# Antibody Fv variants against an Actinomycetes antibiotic biosynthesis monooxygenase

The starting design was an antibody Fv modelled against a mostly helical surface of antibiotic biosynthesis monooxygenase from Actinomycetes. All structures and binding effects here were computed, not measured.

Target: MSVCVAILRAKPEHAGEVEATLRDIAAVTRDEEGAVAFVLHRQGPDTFIIYEKYVDDAAREAHFAMPYVSGFVARFGELLVAEPQIEFAEELAGFTR

Starting design: VH: QVQLQESGPGLVKPSETLSLTCTVSGFTDKWAVMHWVRQAPGKGLEWLGVILRSGPTLYNTPFTSRLTISVDTSKNQFSLKLSSVTAADTAVYYCARLDSKTTYHWGQGTLVTVSS VL: EIVLTQSPDFQSVTPKEKVTITCRASQSVKTNLHWYQQKPDQSPKLLIKHASTLISGIPSRFSGSGSGTDFTLTINSLEAEDAATYYCQQEFSKYVTFGQGTKLEIK

Predicted complex (target, then binder):
Amino acid sequence: MSVCVAILRAKPEHAGEVEATLRDIAAVTRDEEGAVAFVLHRQGPDTFIIYEKYVDDAAREAHFAMPYVSGFVARFGELLVAEPQIEFAEELAGFTR
Amino acid sequence: QVQLQESGPGLVKPSETLSLTCTVSGFTDKWAVMHWVRQAPGKGLEWLGVILRSGPTLYNTPFTSRLTISVDTSKNQFSLKLSSVTAADTAVYYCARLDSKTTYHWGQGTLVTVSS
Amino acid sequence: EIVLTQSPDFQSVTPKEKVTITCRASQSVKTNLHWYQQKPDQSPKLLIKHASTLISGIPSRFSGSGSGTDFTLTINSLEAEDAATYYCQQEFSKYVTFGQGTKLEIK
């Protein structure tokens, strides 16, 4: 399983739009066959943390190539205070219910 | 200040592979994306696929078996290969940055004719 | 796949008149809808992004409105140079799609 954790810090005036866009991405990502999880979290009014899991690295890479993702990525300079932190990892152990 | 230039042969024989290159200036971060779009004579715009500078691709469904999009980051070049072409693949082919940072900038396009 | 249907396909228009072009999405794209102008033998040129944001350098006679599934491009006082084909485009979903185009000609 291929894991991605992303931390996005929105400009205060854009936080509502960033949240709405991430909610839309989460909804459309549900239709990707290789996407196992996409969980949007908020840390304070302007910070978002996304936990993502894919069946393999290829499925994760396909997700980043999706126009609804790459179109949002192109807006990072407009919407965010800084480059987001994006980390890739291998799942070792855990559970969901 | 993005500049995009398509290049490749203008004539391709049926059943052969159409091969195009897009040379890009200002292409500097791994999240940058490049799209390929085509337009048959007198027809509308048809999206072919996208590539991230880091390599990941997504192809439009009708082309998944015939289309390959690739990148050479050392040359800032993006390539398109479309195999087993027919007359229906005759079109102007565009490379494009479809994002707000580049104001959805398009190359000038290159006509490819598929004919015996 | 999100299908974009433009109306009309073709319109012959008189200079100085107001022109309205519509784009209907088969499902909601919220405000992820962009308008292009394409003149003969030229690449598409972005006019409006995100339904209503006018691109710098585009004349103020162009405007866009709408959200969800119904969108409108308006040219408030048509000029001869506006004779072109207009396309809407979305990237809200997995695949990028374009409307079929609306051709404007000057009477």

Numbering is sequential along each chain. Heavy-chain W31, V33 and L52 covered a largely nonpolar patch around target F64, A65, S70 and V73. Light-chain K94 and V96 lay against target M66 and P67, while light-chain K30 formed a salt bridge with target D24.

Each variant was made from and compared with the template, the best design so far. Substitutions were carried forward only where stated.

## Heavy-chain loops and the light-chain contacts at target D24

Heavy-chain V33T and S100V together were predicted to be very harmful. V33 had rested against target S70, and S100 had skimmed target A74, R75 and E78. The variant could not be placed reliably, so the cost could have come from a hydroxyl at a packing position, a nonpolar group near charges, or both.

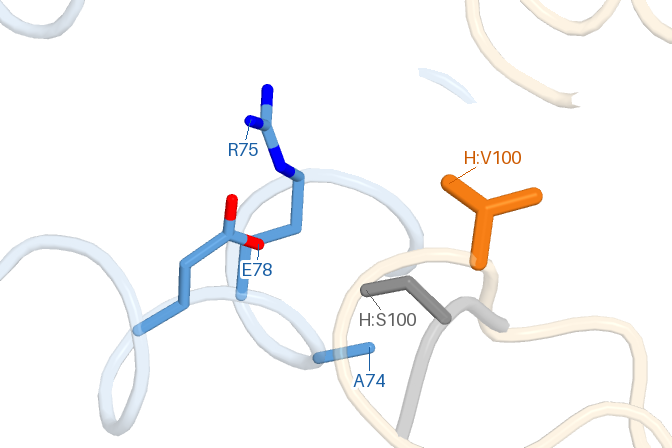
Heavy-chain S100V overlaid on the template's pose near target A74, R75 and E78, with the old side chain gray, the new one orange and target residues blue. Dashes in these pictures mark polar contacts in a single prediction; the text follows the consensus of the predictions, so the two can differ.

Light-chain K30Y with F92Y was also predicted to do great harm. Both original residues had contacted target D24, and no dependable binding arrangement emerged without them. Tyrosine cannot replace lysine's salt bridge, a plausible contributor.

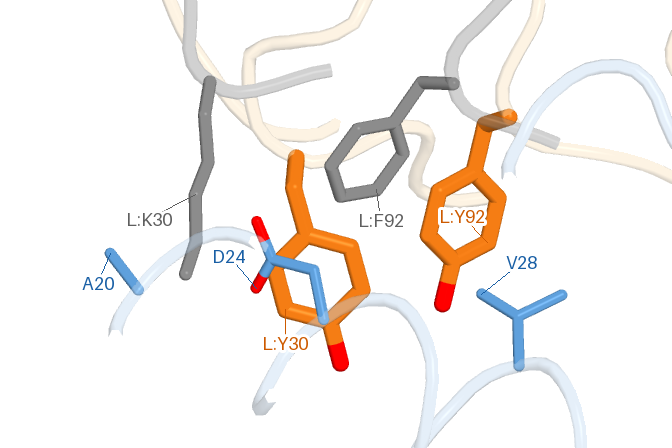
Light-chain K30Y and F92Y beside target A20, D24 and V28.

Heavy-chain P56E alone was predicted to be severely harmful. The CDR-H2 proline had lain against target E61, whereas the variant's placement was uncertain. Glutamate may have repelled that acidic neighbor, or the loop may have needed proline's rigidity.

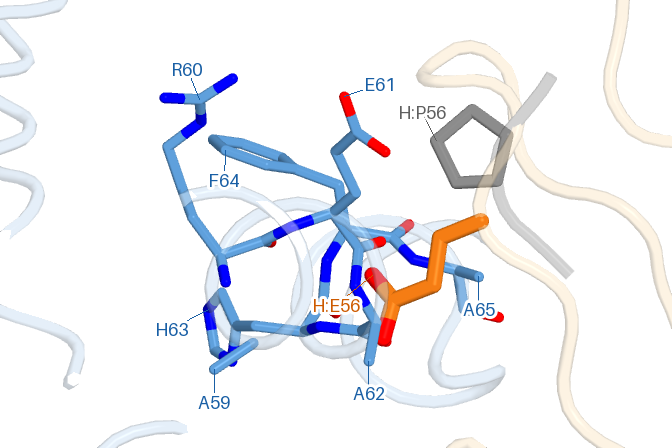
Heavy-chain P56E overlaid on the template's pose near target E61 and F64.

## CDR-L3 and the heavy-chain face along target E61 to A74

Light-chain E91D plus F92V was predicted to be helpful, and this variant became the template. Both shorter side chains made only glancing contacts: D91 with target P67 and Y68, much as glutamate had, and V92 with target V28 and Y68, giving up phenylalanine's packing against D24.

Elsewhere, heavy-chain K30 gained a salt bridge to target E83, and heavy-chain V33 and V50 reached target A74 and A65, respectively. Heavy-chain W31 lost target I86, heavy-chain W47 lost P67, and light-chain H50 lost R75. The Fv apparently settled differently, although neither substitution could be credited alone.

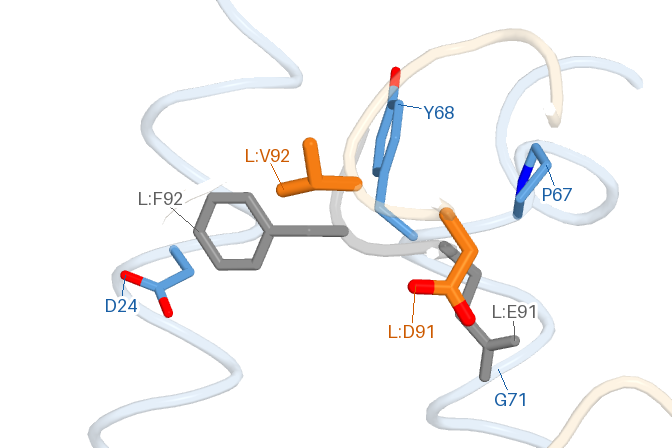
Light-chain E91D and F92V with target D24, P67, Y68 and G71.

For heavy-chain L52V with L58V, the predicted effect was very harmful. L52 had covered target F64, A65 and S70, and L58 had met target A65 and M66. The shorter valines probably could not span this nonpolar patch, though there was no trustworthy model to confirm it.

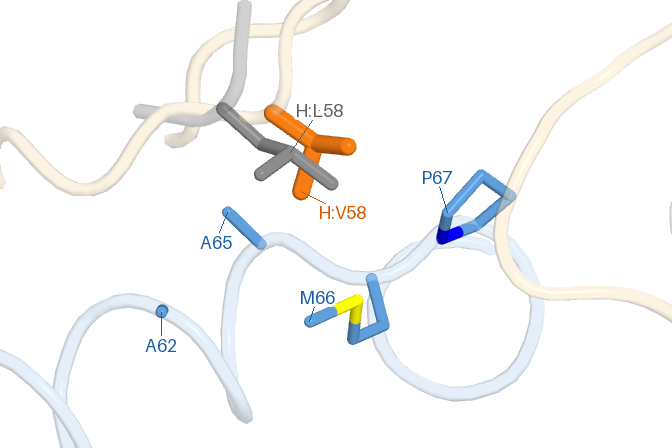
Heavy-chain L58V near target A65, M66 and P67.

Heavy-chain V33E was predicted to be highly harmful. Valine had fitted against target S70 and A74, and the variant found no clear position. A longer, charged side chain was probably hard to bury against these small, uncharged residues.

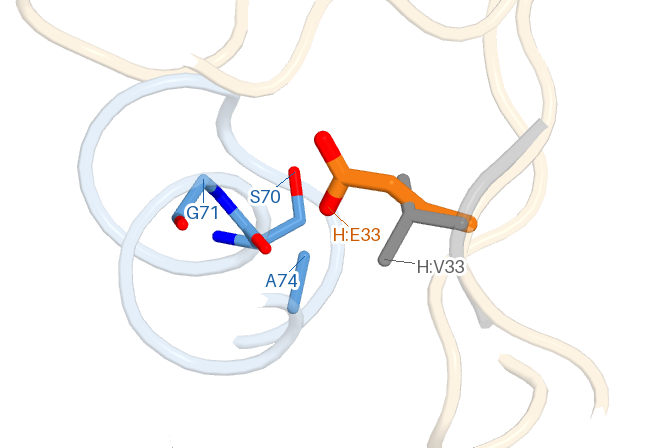
Heavy-chain V33E superimposed on the template's pose beside target S70, G71 and A74.

Combining heavy-chain P56K and T57F was predicted to be strongly harmful. Proline had contacted target E61 and F64, while threonine had only brushed target A62 and A65. The new contacts were uncertain. With both charges now faring badly at position 56, losing proline seemed a likely cause, although the bulky phenylalanine may have contributed.

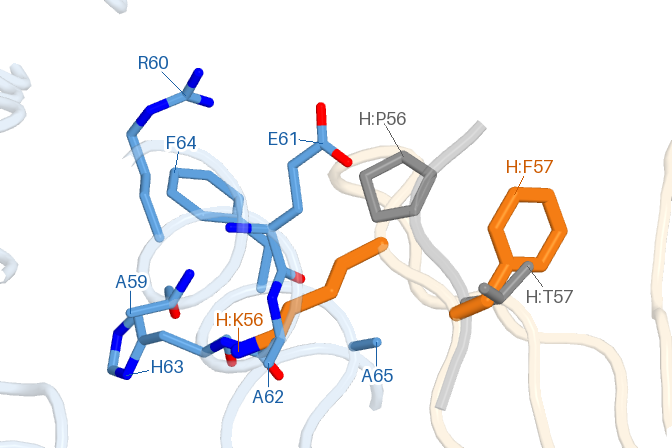
Heavy-chain P56K and T57F overlaid on the template's pose near target E61, A62, F64 and A65.

Light-chain Y95H was predicted to be very helpful and entered the template. Histidine merely grazed target P67, as tyrosine had, so its own contact did not explain the gain. However, heavy-chain L98 now met target A74, heavy-chain K101 met target E78, and light-chain K94 hydrogen-bonded to the backbone of target D31. The smaller ring may have let the surrounding loops seat better.

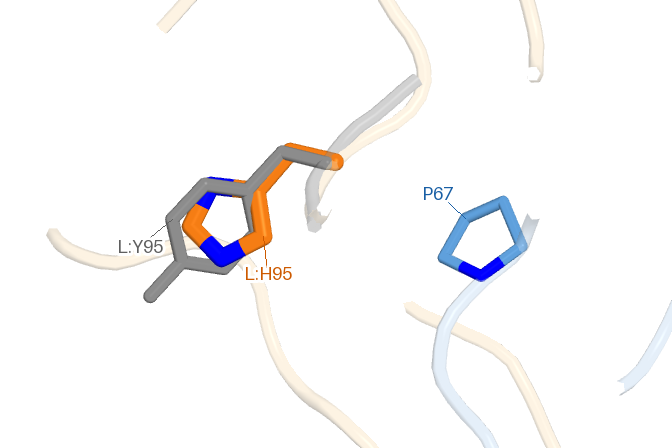
Light-chain Y95H next to target P67.

## The CDR-H2 and CDR-H3 contacts and light-chain position 92

Heavy-chain P56I with K101Y was predicted to be markedly harmful. Proline had sat against target E61 and F64, and lysine against target E78. No reliable complex emerged for the variant. Proline loss was again a suspect, along with removal of a positive charge beside an acid.

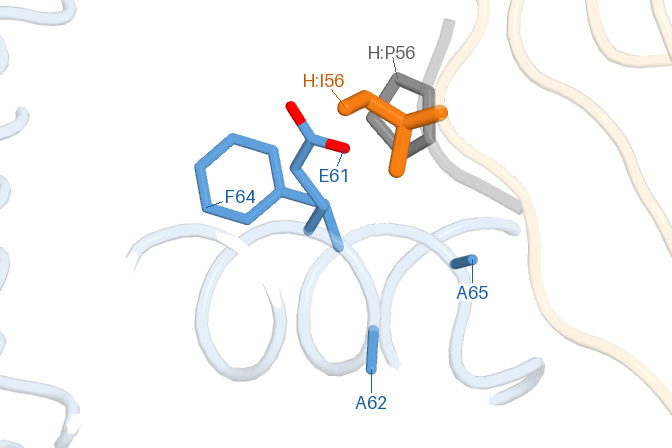
Heavy-chain P56I superimposed on the template's pose near target E61 and F64.

Light-chain D91E and V92Y were jointly predicted to be very harmful. Position 91 kept its faint contacts with target P67 and Y68. Tyrosine reached target V28, where valine had only skimmed Y68, while heavy-chain T102 lost its packing against target R75. The longer acid or the bulky phenol may have disturbed the fit.

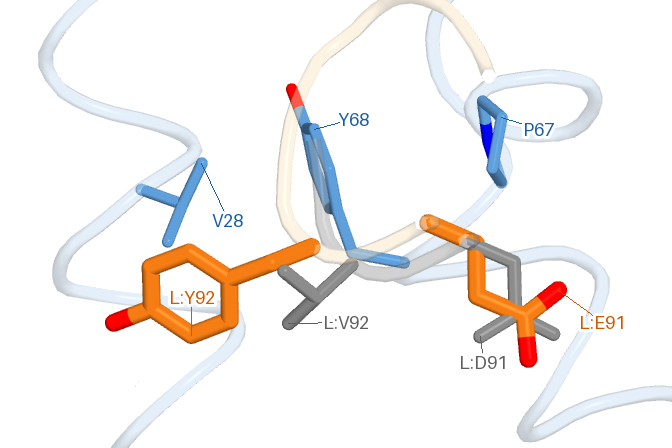
Light-chain D91E and V92Y with target V28, P67 and Y68.

A large harmful effect was predicted for light-chain V92W with K94V. V92 had hardly engaged target Y68, but K94 had hydrogen-bonded to the target D31 backbone and lain along E32 and M66. The variant's position was unresolved. Valine offers neither lysine's reach nor its side-chain hydrogen bond, and tryptophan may have been too large.

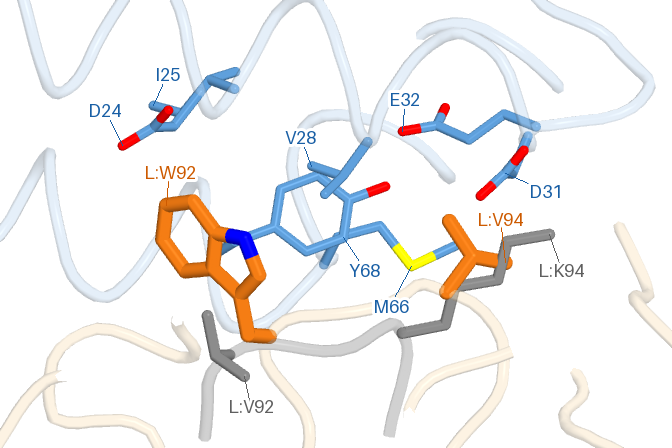
Light-chain V92W and K94V among target V28, D31, E32, M66 and Y68.

Heavy-chain T102G with light-chain V92F was predicted to be helpful, and both joined the template. The restored phenylalanine went beyond valine's slight contact to pack against target D24, V28 and Y68. Glycine retained little of threonine's contact with target R75, and heavy-chain K101 lost its packing against target E78, though a salt bridge linked them. Better filling by the ring was one plausible explanation, and extra freedom in CDR-H3 another.

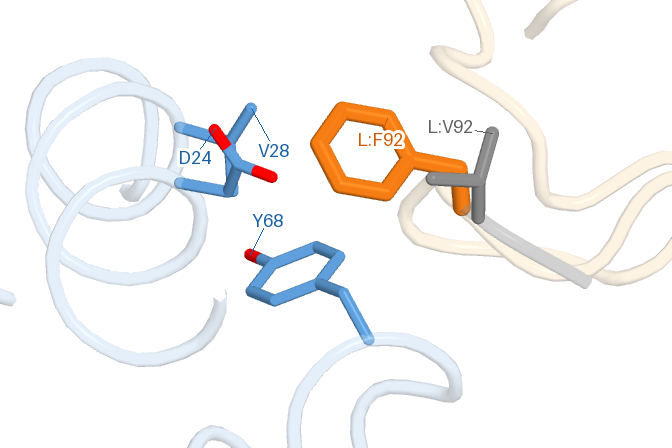
Light-chain V92F beside target D24, V28 and Y68.

## In and around CDR-H1 and CDR-H3

Heavy-chain M34L was predicted to be harmless but no improvement, leaving the template unchanged. Neither side chain consistently touched the target, and a new contact between heavy-chain L98 and target G71 brought no evident benefit.

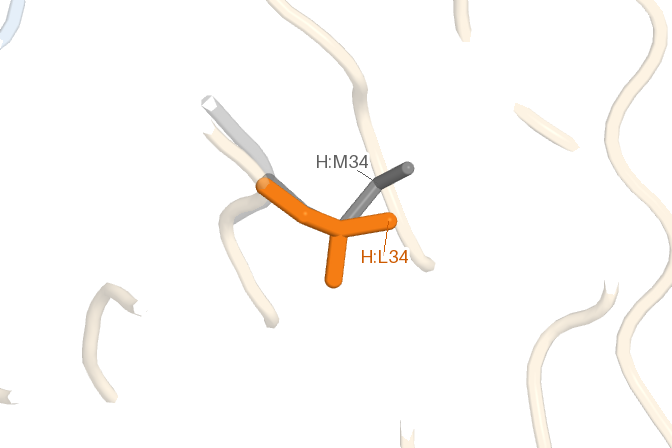
Heavy-chain M34L, with no target residue close enough to draw.

The prediction for heavy-chain S100R was likewise neutral. Serine had lightly touched target A74, R75 and E78, whereas arginine lay against target G77 and hydrogen-bonded to its backbone. Heavy-chain K101 lost its salt bridge with target E78, possibly cancelling that gain.

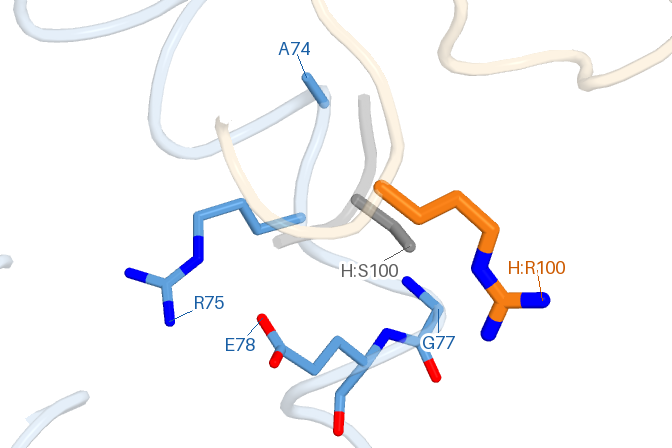
Heavy-chain S100R near target A74, R75, G77 and E78.

Heavy-chain W31Y was predicted to be harmless, without an advantage. Tyrosine kept tryptophan's contacts with target V73, A74 and F76 but not P84, suggesting that a smaller aromatic ring covered the important part of this patch.

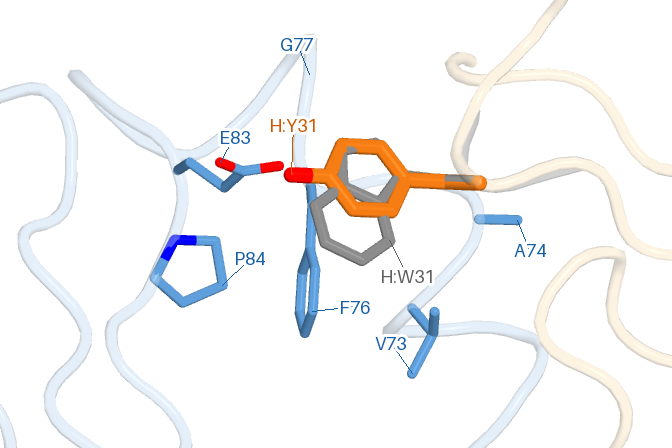
Heavy-chain W31Y with target V73, A74, F76 and P84.

## Beside target A65 and Y68

Together, heavy-chain V50Y and T57S were predicted to be severely harmful. Valine had fitted against target A65, which threonine only brushed, and the variant could not be positioned with confidence. Crowding by tyrosine seemed likely, but its effect was not isolated.

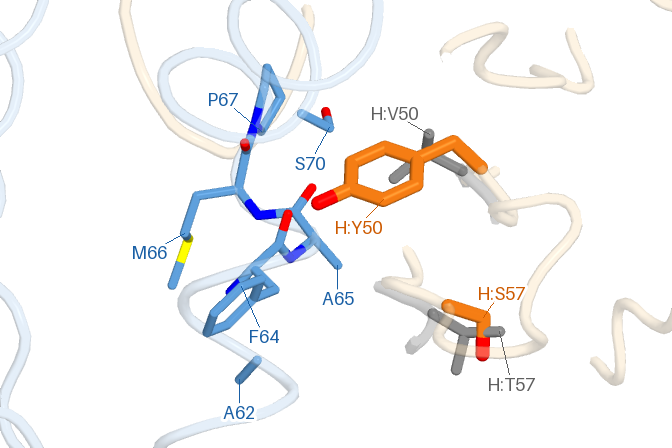
Heavy-chain V50Y and T57S overlaid on the template's pose near target F64, A65, M66 and P67.

Light-chain F92M was predicted to make little difference and was not kept. Of phenylalanine's partners, target D24, V28 and Y68, methionine retained only D24. Light-chain K94 also lost its hydrogen bond to target D31 and its packing against E32. The contacts did not explain why these losses were tolerated.

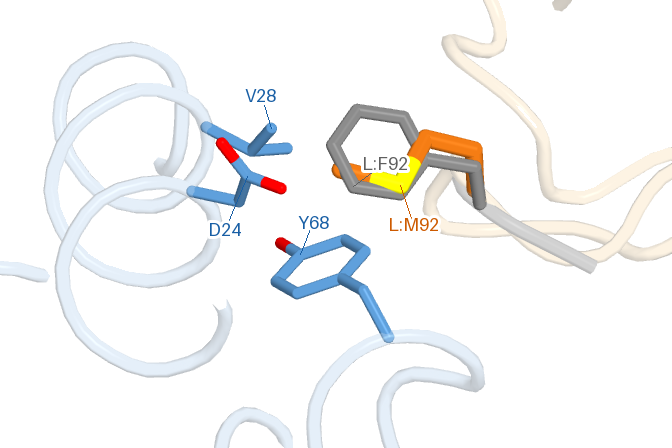
Light-chain F92M beside target D24, V28 and Y68.

## The whole interface

The best design carried heavy-chain T102G and light-chain E91D and Y95H, with light-chain F92 restored. It was predicted to be far better than the start, and its interface was modelled with confidence.

Final design: VH: QVQLQESGPGLVKPSETLSLTCTVSGFTDKWAVMHWVRQAPGKGLEWLGVILRSGPTLYNTPFTSRLTISVDTSKNQFSLKLSSVTAADTAVYYCARLDSKGTYHWGQGTLVTVSS VL: EIVLTQSPDFQSVTPKEKVTITCRASQSVKTNLHWYQQKPDQSPKLLIKHASTLISGIPSRFSGSGSGTDFTLTINSLEAEDAATYYCQQDFSKHVTFGQGTKLEIK

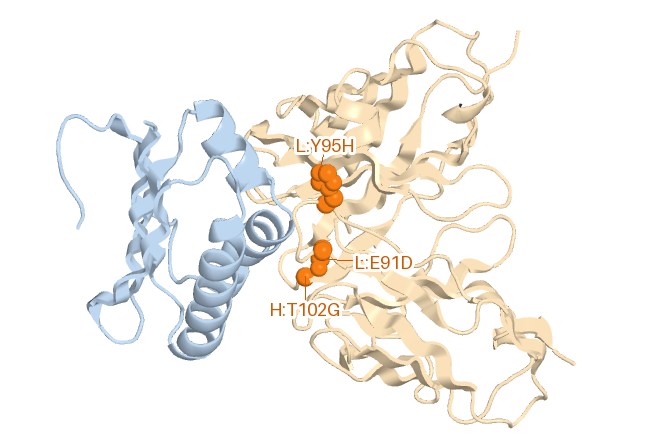
The final complex, with the target pale blue, the binder pale orange and side chains differing from the start as orange spheres.

The predictions favored a nonpolar heavy-chain center: tryptophan or tyrosine at 31 over target V73, A74 and F76, compact valines at 33 and 50, leucines at 52 and 58 along target F64 to M66, and proline at 56. Around it, lysines met acidic target residues, with heavy-chain K30 at E83, heavy-chain K101 at E78, light-chain K30 at D24, and light-chain K94 at E32 and the D31 backbone. In CDR-L3, they favored histidine at 95 and, alongside aspartate at 91, phenylalanine or methionine at 92.

The clearest things to avoid, by prediction, were glutamates at heavy-chain 33 and 56. On the evidence of paired substitutions only, the predictions also disfavored other replacements of heavy-chain P56, shortening heavy-chain L52 and L58, tyrosine at heavy-chain 50, tyrosine or tryptophan at light-chain 92, and removing light-chain K30 or K94.